# Gripping an open strand edge on a bacterial acyl-CoA thioesterase

How do you bind the edge of a β-sheet? Its backbone offers hydrogen bonds, but water offers them too, so a binder must also fit the surrounding side chains. On our target, a bacterial acyl-CoA thioesterase, those were a mixture of oily and charged groups.

The target sequence: MSIWLHDRHIAEFYECDPAGIVHNSKYFIWFEQARFKIAKEAKIMECMKEEASNNDSYFFPVIEAECKFIRPIPLGTELIIKTQLKKPIVAKFAFKHVVTDAITGIEYARAKTQVSICSDKRGMIMNLSPNLKQVIEKYLSRKE

The starting minibinder: GRLPYPFYVRFRLLADGTIDFELRSADGGRVANEDEIRQAMLEAFRRHQKQYERYFRALRRRR

The binder's first strand paired with the target's I63 to F69. Its first helix lay against the target's helix around F28, and its second reached target loops around P61 and M124. Every structure and every change in binding you will hear about was computed, not measured. Each round was compared with the reference, the best design so far, and substitutions always refer to the binder.

## Around the rim and the strand

We began with L3A and Y5Q, which were predicted to leave the complex about as stable as before. L3, in the N-terminal loop, had only grazed the target. Y5 had hydrogen-bonded to target N24 and rested against F69 through P72, whereas glutamine merely brushed F69. The contacts don't explain why that loss was tolerated.

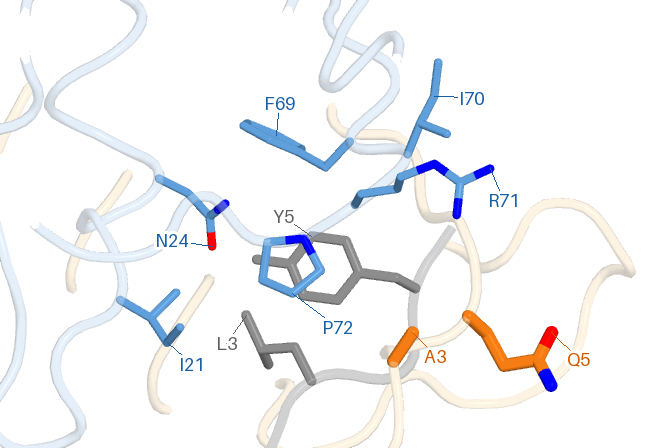
Y5Q and L3A near target N24 and F69 to P72, with old side chains gray, new ones orange and target residues blue. Here and below, any dashes link polar atoms that lie close in one sampled model; some don't hold up in repeat predictions, and the text doesn't count them.

Next came Y52I and R62M, and the predicted call was no real change in binding. In the second helix, isoleucine lost tyrosine's hold on target P61 and V62. In the tail, methionine left target R122 for M124 and M126, so a hydrophobic gain may have offset the loss.

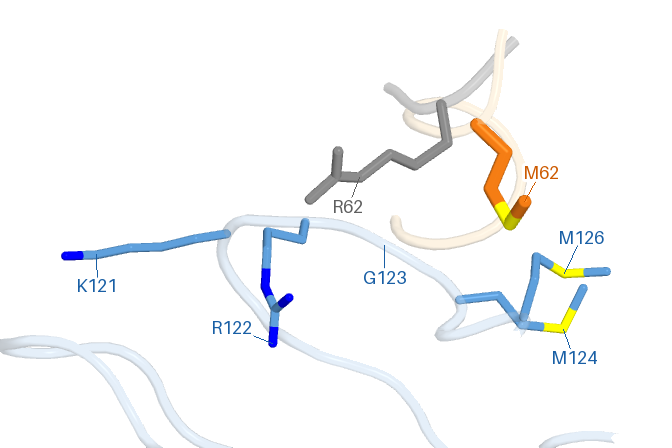
R62M beside target R122, M124 and M126.

With V9I and R12Q in the strand, predicted binding stayed put. Isoleucine kept the backbone bond to target C67 and reached further, to F28, while glutamine loosened arginine's contact with target E64.

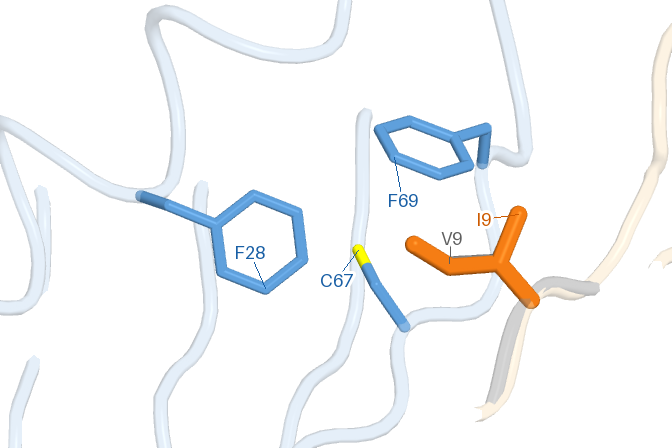
V9I among target F28, C67 and F69.

A44E and A58S, one in each helix, yielded a binder predicted to match the reference. Glutamate traded target S25 for F28 but brought its charge near target E32, perhaps cancelling any benefit. Serine sat against target G123, as alanine had.

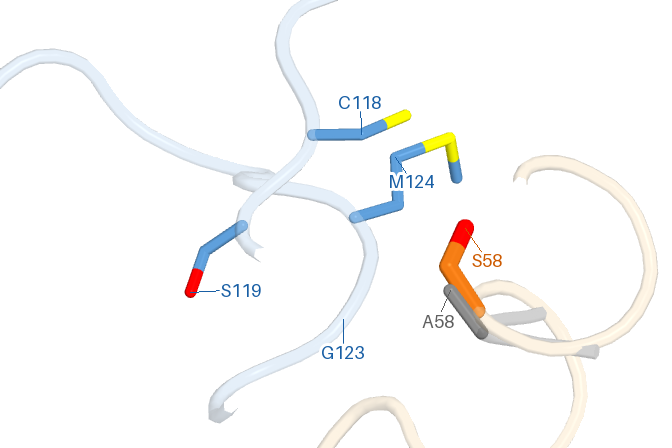
A58S beside target C118, G123 and M124.

## The N-terminal loop and the paired strand

L3I with P6R left the modelled complex essentially as stable. Isoleucine took over proline's contact with target I70, while arginine made a backbone bond to target F69 and touched P72. Binder Y5 lost several partners, so the loop seemed simply to redistribute its contacts.

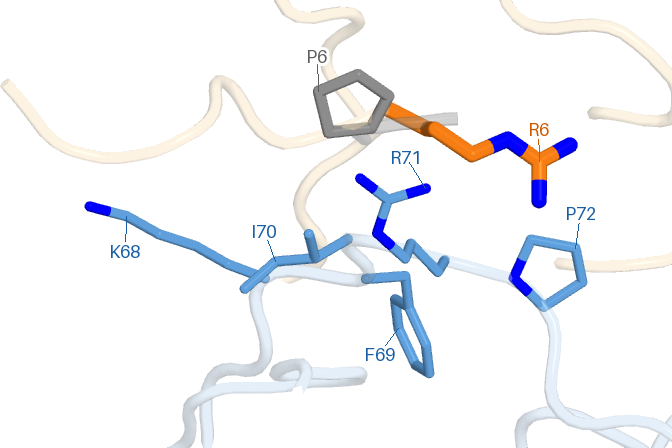
P6R along target F69, I70 and P72.

For L3I with Y8E, the prediction was again no effect on binding. This time isoleucine only skimmed target N24. Glutamate kept tyrosine's contact with target K68 but approached the like-charged E66, which binder R10 now met in a possibly compensating salt bridge.

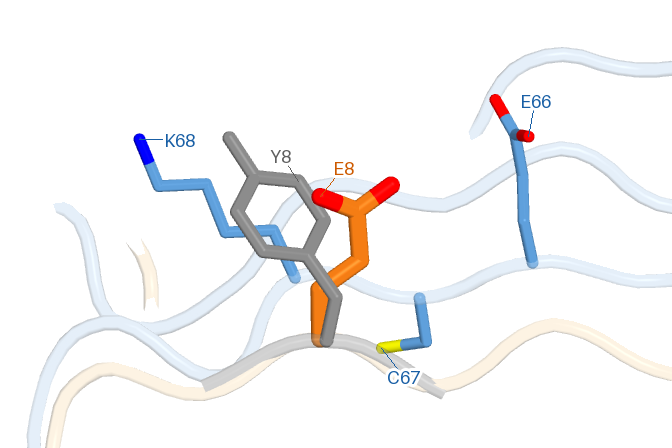
Y8E near target E66 and K68.

When R10W and R47Y were made, expected binding held level. Tryptophan kept arginine's contact with target E66 and added packing and a hydrogen bond at E64. In the first helix, tyrosine gave up arginine's salt bridge to target E32.

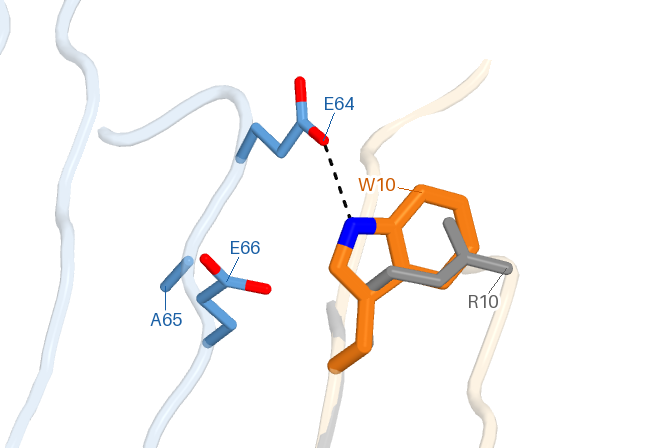
R10W over target E64 and E66.

Y5D with R10W yielded a predicted looser binder. Tryptophan made the same contacts as before, but aspartate kept none of tyrosine's with target N24 and F69 through P72. That cast suspicion on Y5D, although it was never tested alone. Since glutamine had been tolerated, the trouble may have been a short, charged group beside a largely nonpolar patch.

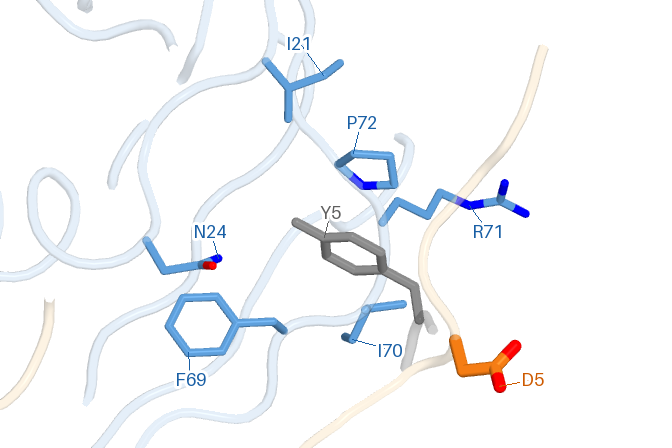
Y5D facing target N24 and F69 to P72.

Y8T and Q51P made little difference to the complex's predicted stability. Threonine shifted the strand's contact from target K68 to E66. Proline, in the second helix, lost glutamine's contacts with target F59 and P61, while binder Q49 picked up target V62.

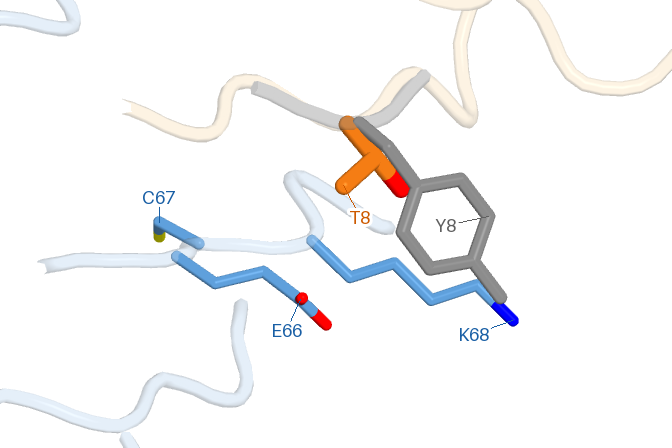
Y8T near target E66 and K68.

For R10L and F11I, the computed verdict was unchanged binding. Leucine covered target E64 as well as E66, and isoleucine preserved phenylalanine's backbone bond to target A65. Strand pairing uses main-chain atoms, which probably explains the tolerance.

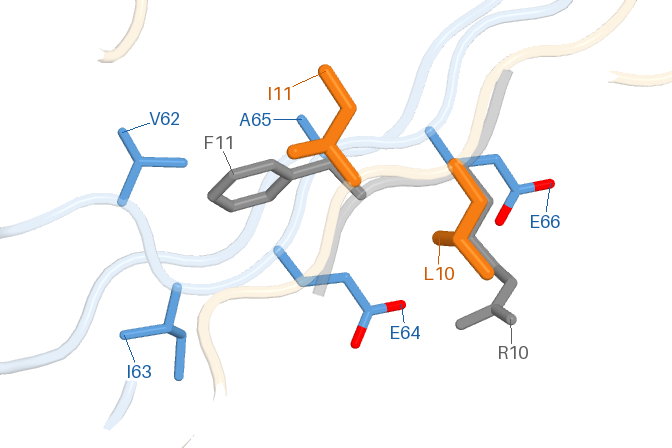
F11I and R10L along target V62 to E66.

## The helices and the flanking surfaces

With R47H and A58S, modelled binding stayed where it was. Histidine lost the salt bridge to target E32, and serine this time lost G123. Binder H48 gained packing and a hydrogen bond at target V62, possibly making up the difference.

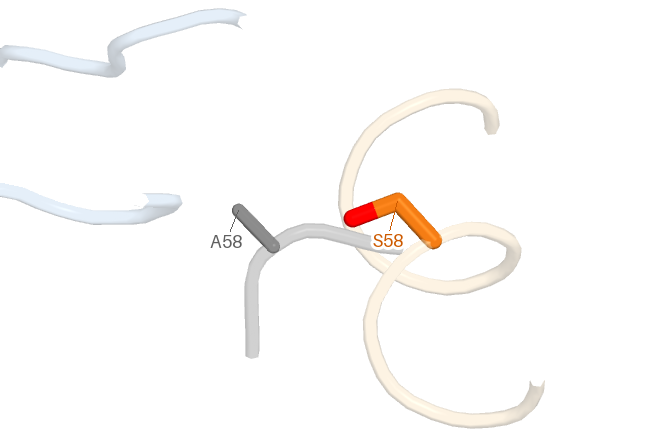
A58S, with the old binder laid onto the new pose and no target residue close enough to draw.

R47F and Q51Y gave a binder predicted to be equivalent to the reference. Phenylalanine could not replace the charge pair with target E32, and tyrosine kept target F59 but lost P61. Bigger rings had not bought more contact.

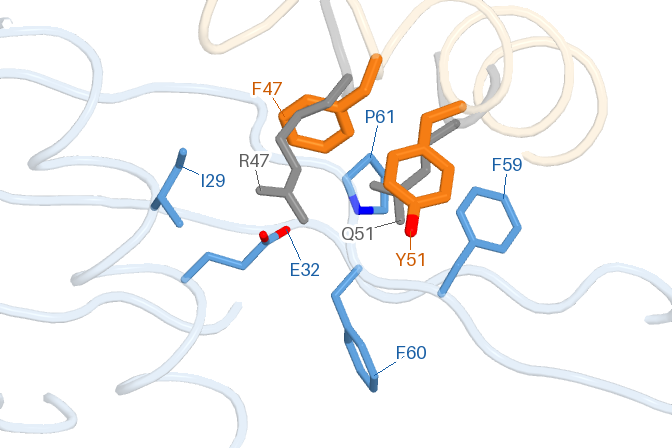
Q51Y and R47F near target E32, F59 and P61.

R12Q with Q51Y left the computed complex about equally stable. Glutamine again loosened the contact with target E64, and tyrosine let go of target P61 and only grazed F59. Neither original contact looked essential.

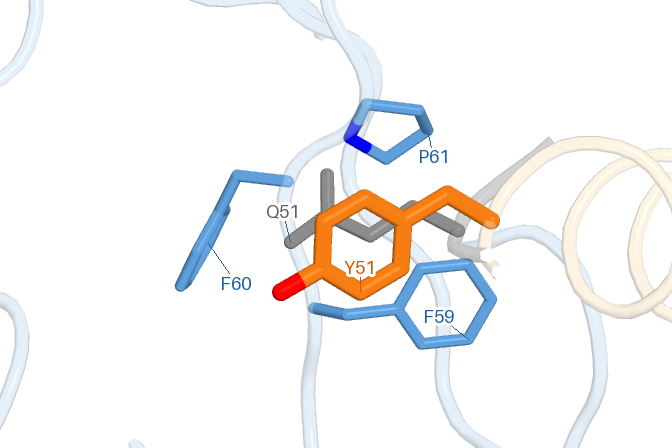
Q51Y beside target F59 and P61.

On R10T and L59W, the predicted call was no shift in binding. Threonine still met target E66, and tryptophan, late in the second helix, still met target M124. Very different sizes served the same partners.

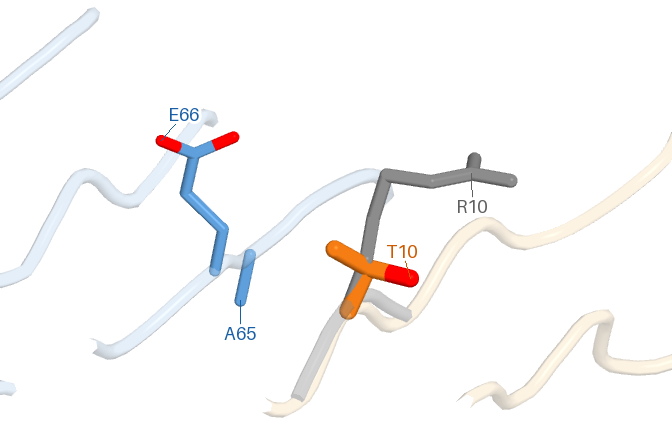
R10T beside target A65 and E66.

After L3M and R54Y, expected binding was much the same. Methionine lost leucine's faint touch on target N24. In the second helix, tyrosine kept target F59 and replaced a salt bridge to D120 with simple packing. Nothing so far had displaced the starting design.

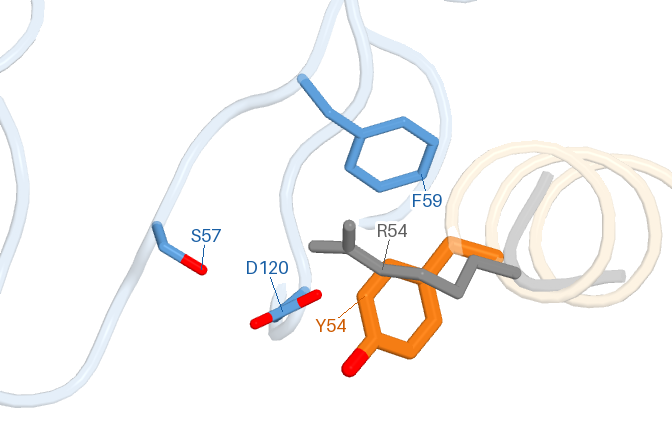
R54Y near target F59 and D120.

## The first helix and its neighbours

V31L and A40Q yielded a predicted tighter binder. Position 31, in a loop, had no lasting target contact either way. In the first helix, alanine had hardly reached target S25, whereas glutamine lay against H23 and hydrogen-bonded to the backbone of N24. Binder A44 and F45 also gained target F28 and A65, respectively. The long, polar glutamine was the likelier cause, though leucine could have acted through the fold. Both were carried into the new reference.

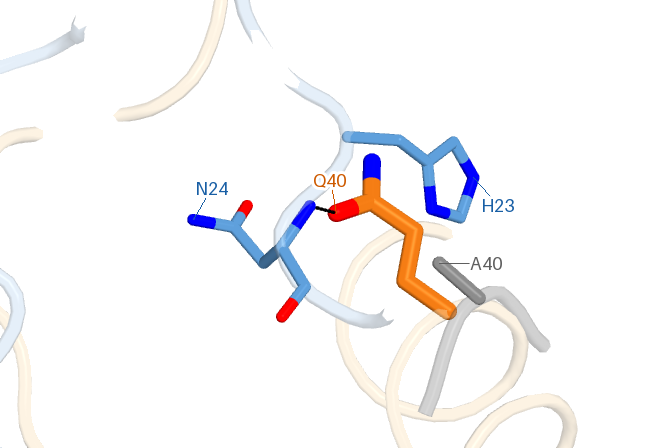
A40Q beside target H23 and N24.

F11L and A44I were predicted to stabilize the complex further. Leucine kept the backbone bond to target A65 but shed the packing that phenylalanine made along V62 to A65 in this reference. Isoleucine exchanged alanine's contact with target S25 for V62 while keeping F28, and binder F45 withdrew from the target. Plausibly a branched hydrocarbon suited the space between target F28 and V62, with leucine making room, but the two effects were not separated. This pair also joined the reference.

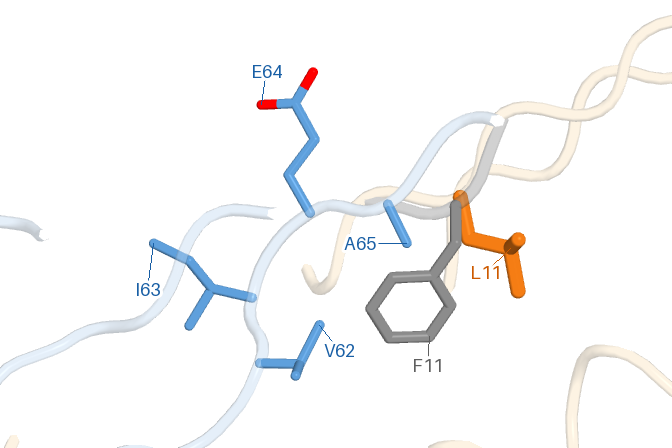
F11L along target V62 to A65.

For I19Y and H48W, the predicted call was reduced binding. On the second strand, tyrosine made a hydrogen bond to the backbone of target V62, where isoleucine had no lasting contact. In the loop between the helices, tryptophan swapped histidine's hydrogen bond to target E32 for packing on F28, V62 and A65. Binder I44 lost V62, suggesting that the newcomers crowded an occupied patch. The reference stood.

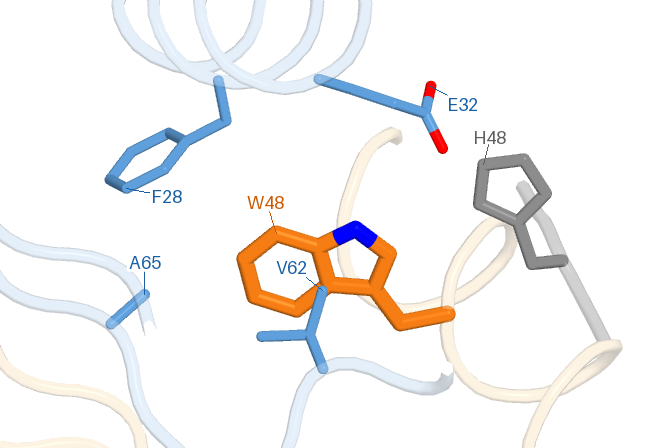
H48W among target F28, E32, V62 and A65.

With P6V and Q40W, predicted binding went down. Valine kept proline's contact with target I70 and added K68. Tryptophan spread over target H23, N24, S25 and F69 but forfeited glutamine's backbone hydrogen bond, and binder M41 lost target N24 and F69. The ring may have displaced better interactions, though valine could have contributed. Neither was kept.

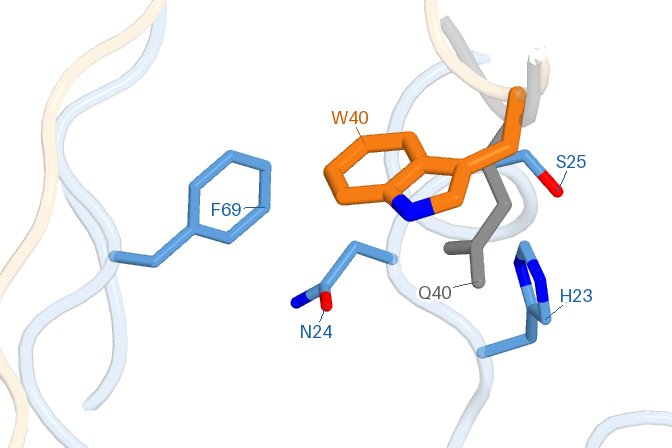
Q40W against target H23, N24, S25 and F69.

## What the site asked for

The best design overall carried F11L, V31L, A40Q and A44I, and was predicted to bind better than the start, with a confidently modelled interface.

Its sequence: GRLPYPFYVRLRLLADGTIDFELRSADGGRLANEDEIRQQMLEIFRRHQKQYERYFRALRRRR

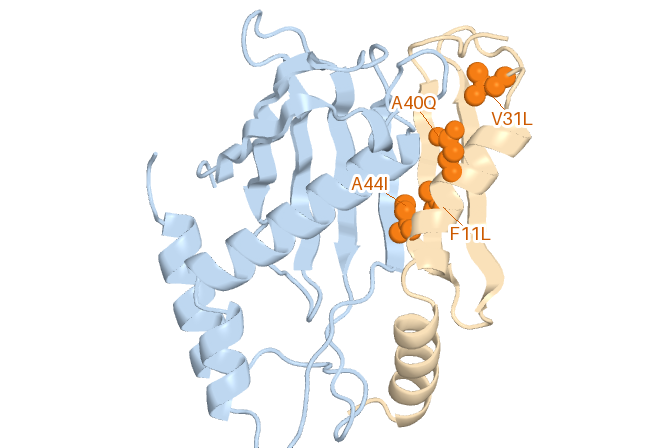
The whole final complex, target pale blue and binder pale orange, with side chains that differ from the start as orange spheres.

So what did the predictions favor? The foundation was a strand whose positions 7, 9, 11 and 13 paired with the backbone of target F69, C67, A65 and I63. It carried hydrophobic side chains there, with leucine at 11, while 8, 10 and 12 accepted varied chemistry.

Both predicted gains involved the first helix, though each came from a pair of substitutions. They favored a slim polar side chain at 40, hydrogen-bonding to the backbone of target N24, and a branched hydrophobe at 44, touching target F28 and V62. Around these, binder Y5 covered target F69 to P72, M41 met F69, H48 hydrogen-bonded to E32, and Y52, Y55 and L59 lined the surface from target P61 to M124. The salt bridges from binder R47 and R54 appeared replaceable.

The predictions argued against pairs that put aspartate at 5, tryptophan at 40, or bulky aromatics at both 19 and 48. They favored side chains that fitted alongside their neighbours over those that simply touched more of the target.